# Mutating a nanobody against a bacterial nucleotidyl transferase domain

The target is a polymerase nucleotidyl transferase domain-containing protein from Alphaproteobacteria, and the sequence used here may cover just one domain of it.

Target sequence: MAETATSDLLEKVLDTLRRSQSDLRREGIVHAAVFGSVARRQERPDSDIDLLVDVDQQASTIDLLDIIRLERLLSRELGRPVELTVRDRLKPAFRAGVEREAVRAY

The binder is a nanobody (VHH) of 117 residues, numbered sequentially along the chain rather than by an antibody scheme.

Starting sequence: QVQLQESGGGLVQPGGSLRLSCAASGSISSSDDMGWYRQAPGKQREPVAISLSDGTTFYAEPVKGRFTISRDNAQNKVYLQMNSLKPEDTAVYYCWLFLGRLFDDSWGQGTQVTVSS

A model of the two together, with the target as the first chain:
């Protein structure tokens, strides 16, 4: 039994997102990826999970409260605070860095 | 499966107040997040207020300062106090209870609020 720390959290997050894909798409989340320290495999025990998401443009009525609700659902499922960042709401200057490190779930 | 029942809707004049309540039956926890959504005729359902289990609350911009969400964990109820009502608040209001998954959150049947002179 190997107890490596490599990508265990990253893999757990990716698996959770893939298992929840139908539900997330129903909420308007058409793509989801992990970025930040978890994607770099540099997370600390207290690190947040940073997710980059794409929203269906025809369902572009996703509201701030919808984002909060989804963050709470995912945080409870994953046992750590989750922060959702909508790709199109990032300024272009920041987007490139986030996309460069992102690991896609779907 | 938890069942939710909203009450307290009705017809009210602009500037009036209503208090919605939502009773949950079945097994629920004081650690569950709860909230209110609304849907006006011809519009998409939109969130109104969220009460997190730790007591933190969030409100949609159109209702900030006018609506207050509260909960009574001992009675498994959540409330929405709506003051300074406007015609734009006319909608069916739905209670929801977050049950830990992204799908099939419990929703009530809704209660109609009509703000009209």
């Amino acid at each position: 039994m190997a107890e490596t720390a490599t990508s265990d959290l990253l893999e757990k997050v990716l698996d959770t997102l893939r298992r929840s894909q139908s539900d997330l798409r129903r909420e308007g989340i058409v793509h989801a990826a992990v970025f930040g320290s978890v994607a770099r495999r540099q997370e600390r025990p207290d690190s947040d999970i940073d997710l980059l998401v794409d929203v269906d443009q025809q369902a572009s009525t996703i509201d701030l409260l919808d984002i909060i609700r989804l963050e709470r659902l995912l945080s409870r499922e994953l046992g750590r605070p989750v922060e959702l960042t909508v790709r199109d709401r990032l300024k272009p200057a920041f987007r490139a860095g986030v996309e460069r490190e992102a690991v896609r779930a779907y | 499966q938890v069942q939710l029942q909203e009450s307290g809707g009705g017809l009210v004049q602009p500037g009036g107040s209503l208090r919605l309540s939502c009773a949950a039956s079945g097994s629920i926890s004081s650690s569950d997040d709860m909230g209110w959504y609304r849907q006006a005729p011809g519009k998409q359902r939109e969130p109104v207020a969220i009460s997190l289990s730790d007591g933190t609350t969030f409100y949609a911009e159109p209702v900030k300062g006018r609506f207050t969400i509260s909960r009574d964990n001992a009675q498994n109820k959540v409330y929405l106090q709506m003051n300074s009502l406007k015609p734009e608040d006319t909608a069916v209001y739905y209670c929801w209870l977050f049950l830990g998954r992204l799908f099939d959150d419990s929703w009530g049947q809704g209660t109609q609020v009509t703000v009209s002179s």

The site on the target is mostly helical, comprising Glu27, Leu65, Asp66, Ile68, Arg69, Arg72, Leu73, Arg76 and Glu77, with Thr61 and Asp63 in loops. All structures and binding effects here are computed, not measured, and may be mistaken.

Each variant is built on and compared with the reference, the top design up to that point. The first reference is the starting nanobody, which the model cannot place reliably on the target.

## 1. D33G

When you put D33G into the binder, predicted affinity for the target falls. The mutation strips a negative side chain from CDR1 and loosens the backbone. Either could matter, but neither design has a trustworthy pose, so no contact explains the drop. Asp33 stays.

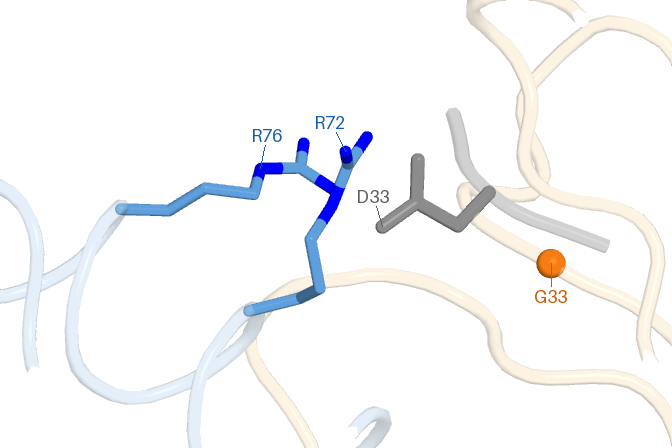
D33G beside target Arg72 and Arg76, with the old side chain in gray, the new one in orange and target residues in blue, as in every close-up. Dashes in these pictures mark polar contacts in a single prediction; the text goes by what most predictions agree on, which may be fewer bonds.

## 2. D105S

D105S probably leaves the binder holding the target just as tightly, going by the prediction. A CDR3 carboxylate becomes a small neutral hydroxyl, and the binder's placement remains uncertain. The mutation is not kept.

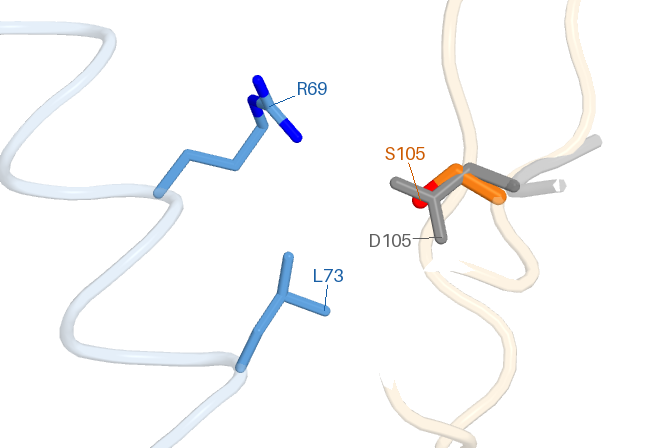
D105S with target Arg69 and Leu73.

## 3. T56S/F58V

With T56S/F58V, the binder is expected to bind less avidly. Both CDR2 side chains shrink, one losing a methyl group and the other its aromatic ring. Reduced hydrophobic surface is a possible cause, but there is no dependable pose to check and the two effects cannot be separated. Both mutations are dropped.

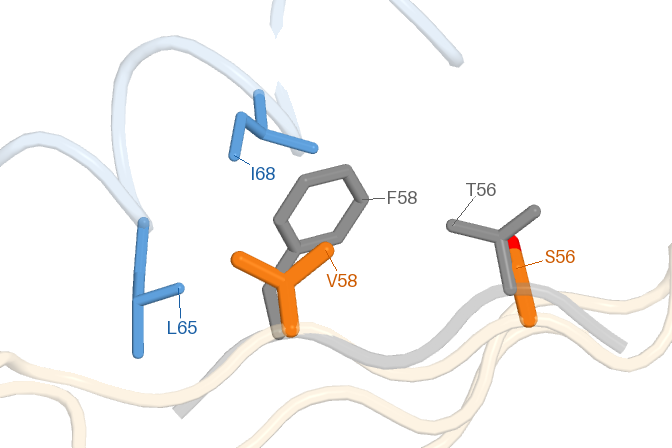
T56S/F58V with target Leu65 and Ile68.

## 4. L52H/F103S

Putting L52H/F103S into the binder lowers its computed affinity. Hydrophobic residues in CDR2 and CDR3 both become more polar. The pose is unresolved before and after, so the loss cannot be traced to either position, and the reference stands.

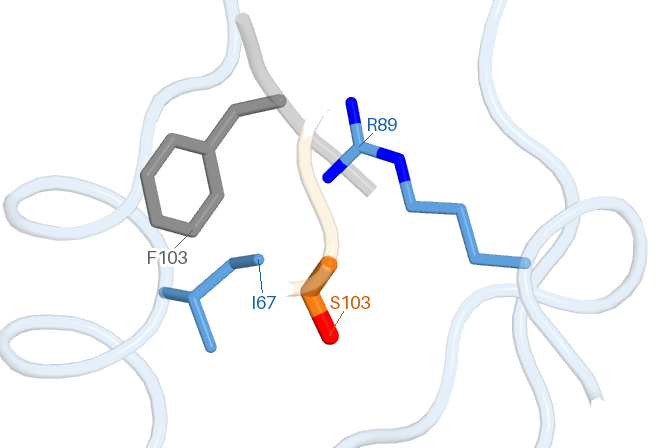
F103S with target Ile67 and Arg89, the old binder laid onto the new pose.

## 5. F58M/L102M

F58M/L102M probably leaves modelled binding about as tight as it was. Flexible methionines preserve the hydrophobic character of these CDR2 and CDR3 positions, which may be why little changes. The binder still finds no settled position, and neither mutation is retained.

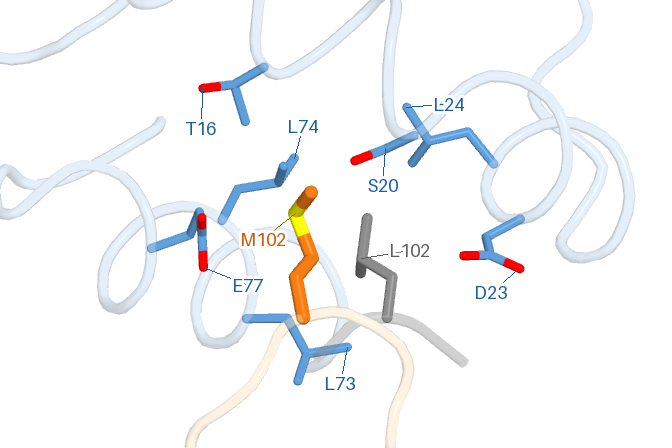
L102M with target Thr16, Ser20, Asp23, Leu24, Leu73, Leu74 and Glu77.

## 6. R101Y

With R101Y, the binder may well bind less avidly, according to the model. A neutral aromatic ring replaces a long, positive CDR3 side chain. With no credible pose for either design, the reason is unknown. The starting nanobody remains the reference.

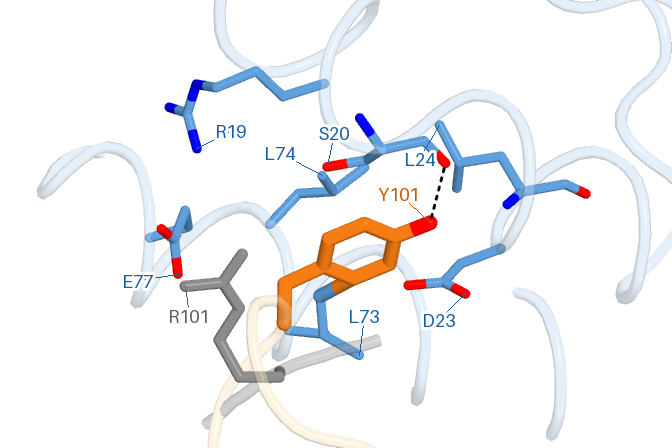
R101Y with target Arg19, Ser20, Asp23, Leu24, Leu73, Leu74 and Glu77.

## 7. F98I

When you put F98I into the binder, predicted affinity rises. The model now places the nanobody with confidence, and Ile98 in CDR3 rests against target Arg72 and Leu73. Isoleucine is still hydrophobic but smaller than phenylalanine, and it plausibly fits better against the leucine and the aliphatic stem of the arginine. This variant becomes the reference.

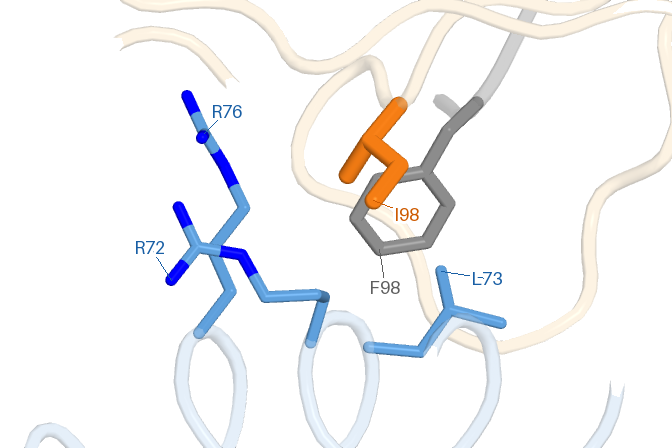
F98I with target Arg72, Leu73 and Arg76.

## 8. G100P

G100P probably leaves the binder's predicted grip unchanged. Gly100 in CDR3 only grazes target Arg76, and Pro100 grazes both Arg76 and Glu77, while binder Ile98 loses its packing against target Arg72. The loop seems to tolerate the rigid ring without profiting from it. Gly100 stays.

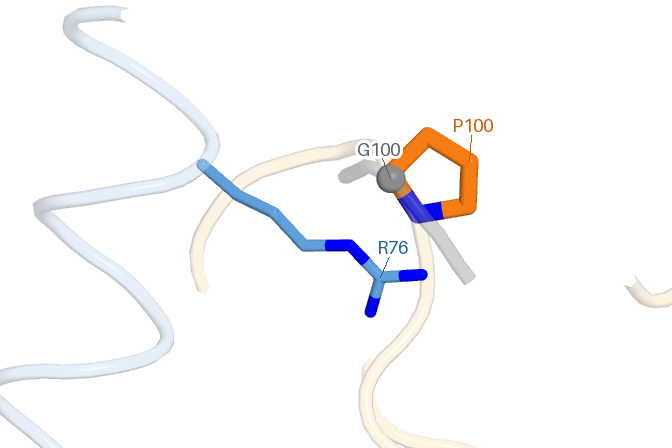
G100P with target Arg76.

## 9. L52G/L102I

With L52G/L102I, the binder is expected to bind less avidly. Leu52 in CDR2 lies against target Arg72, which glycine scarcely reaches. In CDR3, Leu102 contacts target Leu73 and Leu74, whereas Ile102 keeps Leu73 and adds a backbone hydrogen bond to Arg69.

Elsewhere, binder Ile50 shifts from target Ile68 to Arg69, and binder Asp54 gains a salt bridge to target Arg72 as Ile98 loses its packing there. The lost hydrophobic cover around Arg72 may outweigh the new polar links, though neither mutation is isolated. The pair is discarded.

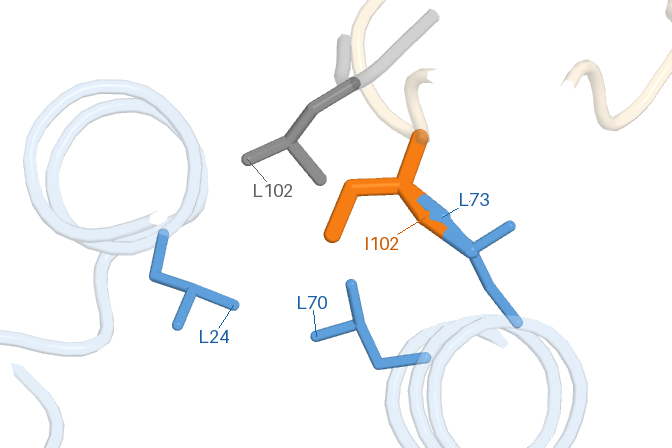
L102I with target Leu24, Leu70 and Leu73, the old binder laid onto the new pose.

## 10. L102P/D105E

Putting L102P/D105E into the binder raises its computed affinity. Position 102 gives up target Leu73 and Leu74 and, as proline, sits against Glu77. Asp105 only brushes target Arg69, but the longer Glu105 forms a salt bridge with it and leans on Leu73, despite coming near the like charge of target Glu27.

The other loops adjust too. Target Arg76 trades its salt bridge with binder Asp32 for one with Asp33, and gains a backbone hydrogen bond with Ser31. Binder Ser53 hydrogen-bonds to target Arg72, while binder Phe103 leaves target Leu70. Better pairing with the arginines is a reasonable explanation, although the proline's share is unknown. Both mutations enter the reference.

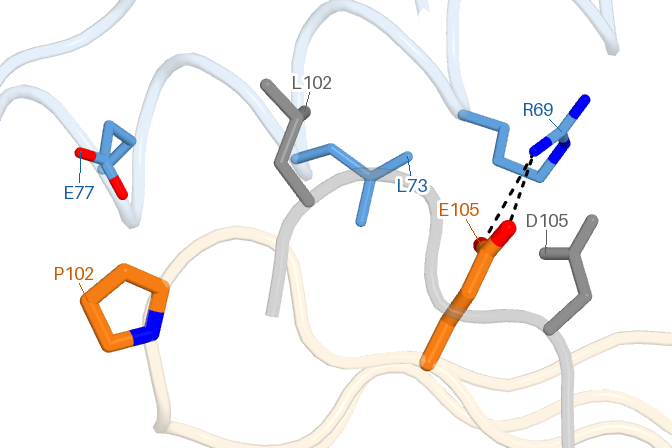
L102P/D105E with target Arg69, Leu73 and Glu77, the old binder laid onto the new pose.

## 11. R101P/F103G

R101P/F103G probably leaves the binder holding the target more tightly, by the model's estimate. Arg101 has no persistent target contact, while Phe103 lies against target Ser20, Leu73, Leu74 and Glu77. Their replacements only skim target Arg76, and binder Pro102 no longer rests on Glu77.

The contacts do not explain the gain. Two prolines followed by a glycine may favor a suitable CDR3 turn, and removing a positive charge may help beside an arginine-rich helix. The pair is carried forward.

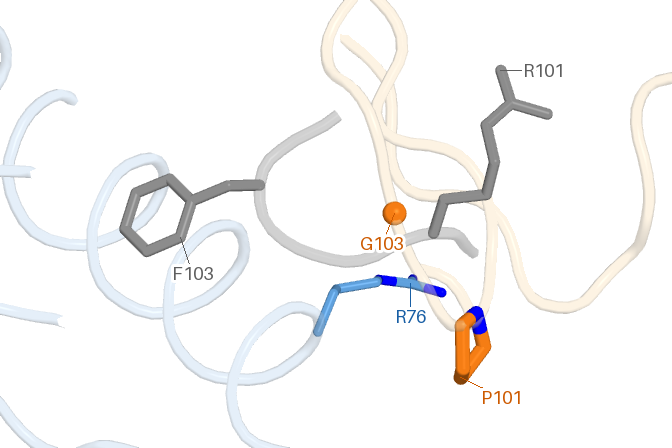
R101P/F103G with target Arg76, the old binder laid onto the new pose.

## 12. D33Q/I50Y

With D33Q/I50Y, the binder is predicted to bind far less avidly. In the reference, Asp33 lies against target Arg72 and forms salt bridges with Arg72 and Arg76, while Ile50 in CDR2 nestles against target Leu65 and Ile68. The variant cannot be placed reliably at all. Glutamine lacks the charge for those bridges, and tyrosine may be too large for the hydrophobic patch. Either could be responsible, and neither is kept.

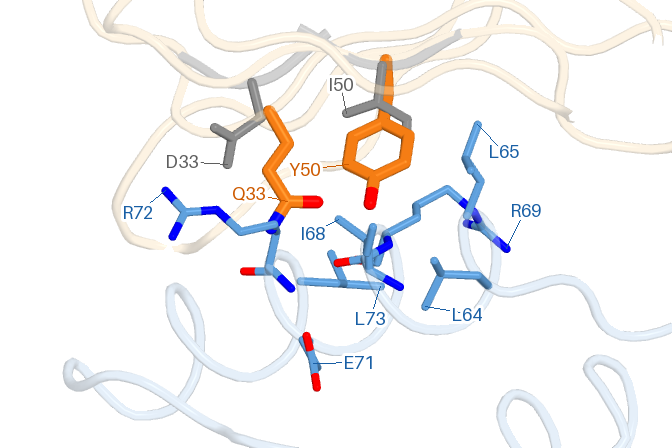
D33Q/I50Y with target Leu64, Leu65, Ile68, Arg69, Glu71, Arg72 and Leu73, the variant laid onto the earlier design's pose.

## 13. S31D/T56S

When you put S31D/T56S into the binder, modelled affinity holds. Position 31 in CDR1 makes a backbone hydrogen bond to target Arg76 as either serine or aspartate, and the added charge forms no salt bridge. Position 56 has no lasting target contact in either form. The reference is unchanged.

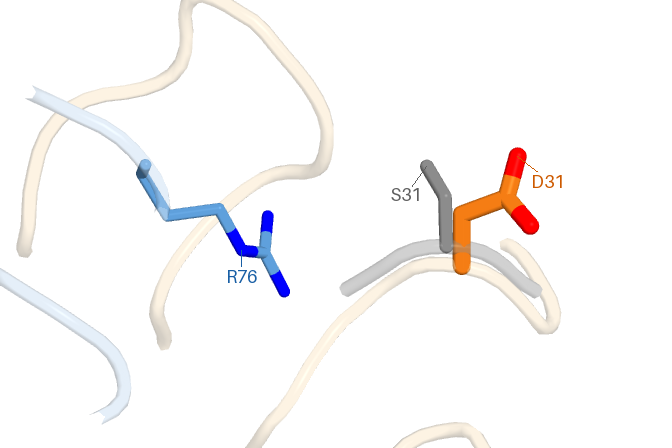
S31D with target Arg76.

## 14. D32N

D32N probably leaves the binder with weaker predicted binding. Both aspartate and asparagine at this CDR1 position merely brush target Arg76. Elsewhere, binder Pro101 gains packing with target Glu77, and Pro102 with target Ser20 and Leu24. However, binder Ser53 loses its hydrogen bond to target Arg72, and framework Trp107 comes away from target Arg69. In this background, less negative charge on CDR1 may weaken its attraction to the arginines. The variant is set aside.

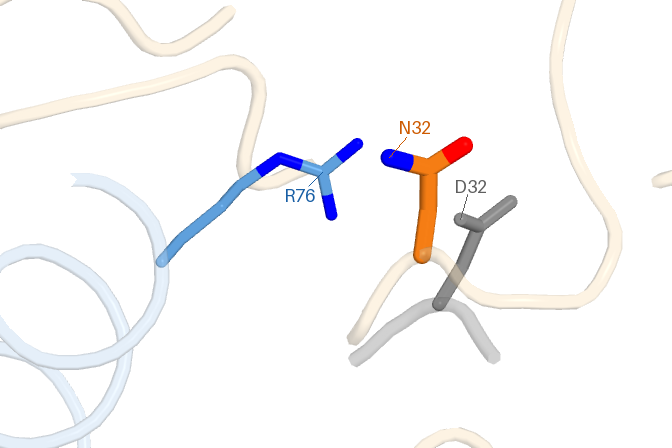
D32N with target Arg76.

## 15. S31G/I50N

With S31G/I50N, the binder is expected to bind much less avidly. The reference has Ser31 in a backbone hydrogen bond with target Arg76 and Ile50 against target Leu65 and Ile68, but the variant has no dependable pose. Glycine could in principle keep a backbone bond, so polar asparagine on a hydrophobic patch is the likelier cause, though this is not tested alone. Both are dropped.

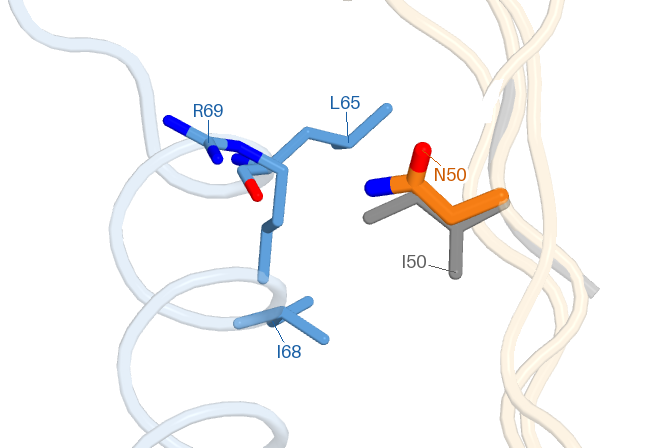
I50N with target Leu65, Ile68 and Arg69, the variant laid onto the earlier design's pose.

## 16. S31D/D32N

Putting S31D/D32N into the binder raises its predicted affinity. Asp31 keeps the backbone hydrogen bond to target Arg76 and now adds a salt bridge, while position 32 still only grazes that arginine. In CDR3, Gly100 and Gly103 gain backbone hydrogen bonds to target Arg76 and Glu77, respectively. Binder Ser53 loses its bond to target Arg72.

S31D makes no difference alongside T56S, and D32N alone is unfavorable, so the two appear to depend on each other. Together they preserve the loop's net charge and move it to a position where it can apparently engage Arg76. This variant becomes the reference.

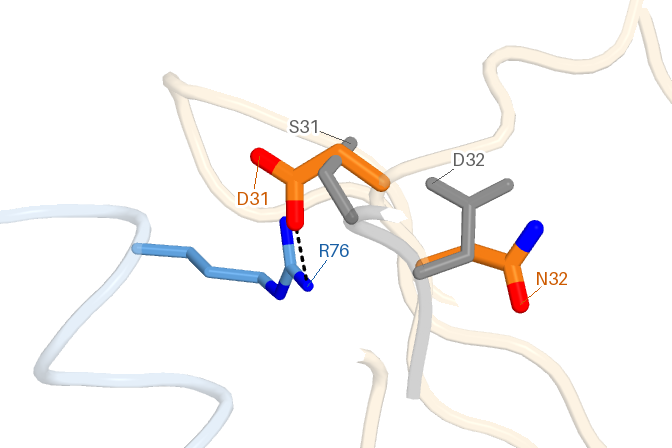
S31D/D32N with target Arg76.

## 17. N32D/I98F

N32D/I98F probably leaves the binder far less tightly bound, as computed. Both mutations restore starting residues. Asp32 loses the faint contact of Asn32 with target Arg76. Ile98 lies against target Leu73 and Arg76, and Phe98 adds Arg72 to these.

Meanwhile, the Asp31 salt bridge and the Gly100 backbone bond to target Arg76 disappear, as does the hydrogen bond from framework Tyr37 to target Arg69. The larger ring may displace these partners, consistent with variant 7, and Asp32 may also disturb neighboring Asp31. Asn32 and Ile98 stay.

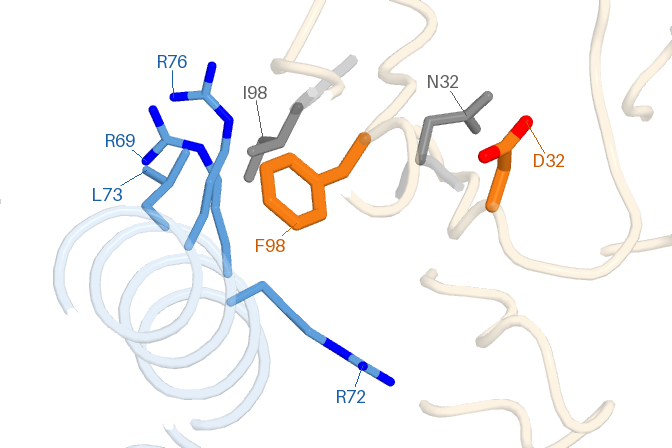
N32D/I98F with target Arg69, Arg72, Leu73 and Arg76.

## 18. G103F

With G103F, the binder may well bind less avidly in the model. Phe103 keeps the backbone hydrogen bond to target Glu77 and adds packing against target Ser20, Asp23, Leu24, Leu73 and Leu74. Yet target Arg76 loses its salt bridge with binder Asp31 and its backbone bond with Gly100. Accommodating the ring seems to cost more around Arg76 than the extra packing returns. Gly103 stays.

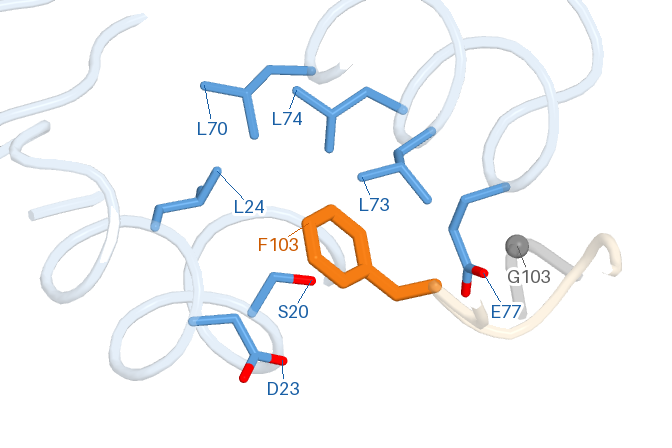
G103F with target Ser20, Asp23, Leu24, Leu70, Leu73, Leu74 and Glu77, the old binder laid onto the new pose.

## The final design and what the target wants

The best design overall is variant 16, which carries S31D/D32N/F98I/R101P/L102P/F103G/D105E. It is predicted to bind far better than the starting nanobody, with a confidently modelled interface.

Final sequence: QVQLQESGGGLVQPGGSLRLSCAASGSISSDNDMGWYRQAPGKQREPVAISLSDGTTFYAEPVKGRFTISRDNAQNKVYLQMNSLKPEDTAVYYCWLILGPPGDESWGQGTQVTVSS

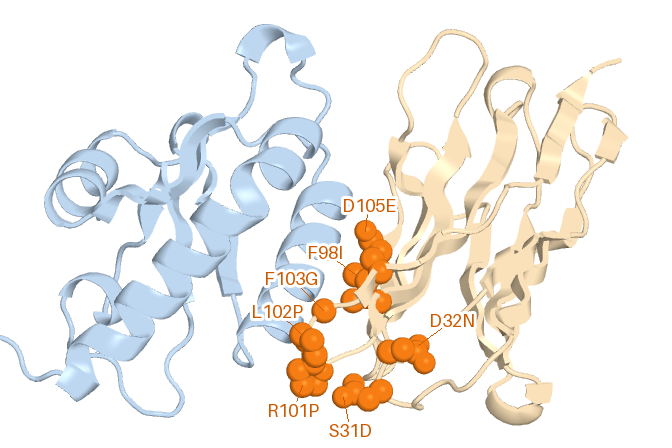
The whole final complex, with the target in pale blue, the binder in pale orange and side chains that differ from the start as orange spheres.

The predictions favor precisely placed acidic side chains facing the target's helical arginines. Binder Asp31 pairs with Arg76, Asp33 with Arg72 and Arg76, and Glu105 with Arg69. Neutral Asn32 is favored when Asp31 accompanies it.

They also favor moderately sized hydrophobic residues along that helix. Binder Ile50, with Phe58 beside it, covers target Leu65 and Ile68, Leu52 meets Arg72, and Ile98 meets Leu73 and Arg76. In CDR3, Gly100 and Gly103 flank the two prolines and make backbone bonds to target Arg76 and Glu77.

Several residues that are never varied complete the modelled interface. Binder Trp96, Trp107 and Tyr37 lie against target Arg69, with Tyr37 hydrogen-bonding to it and to Asp66. Framework Pro47 rests on target Asp63, Leu65 and Asp66, and framework Arg45 pairs with target Glu27 despite sitting near the like charge of Arg69.

The predictions argue against removing the charge at binder position 33 or placing phenylalanine at 98 or 103. They also discourage a bulky or polar residue at 50 and the loss of leucine at 52, although that evidence comes only from paired mutations. Added packing is not favored when it comes at the expense of the bonds to target Arg76.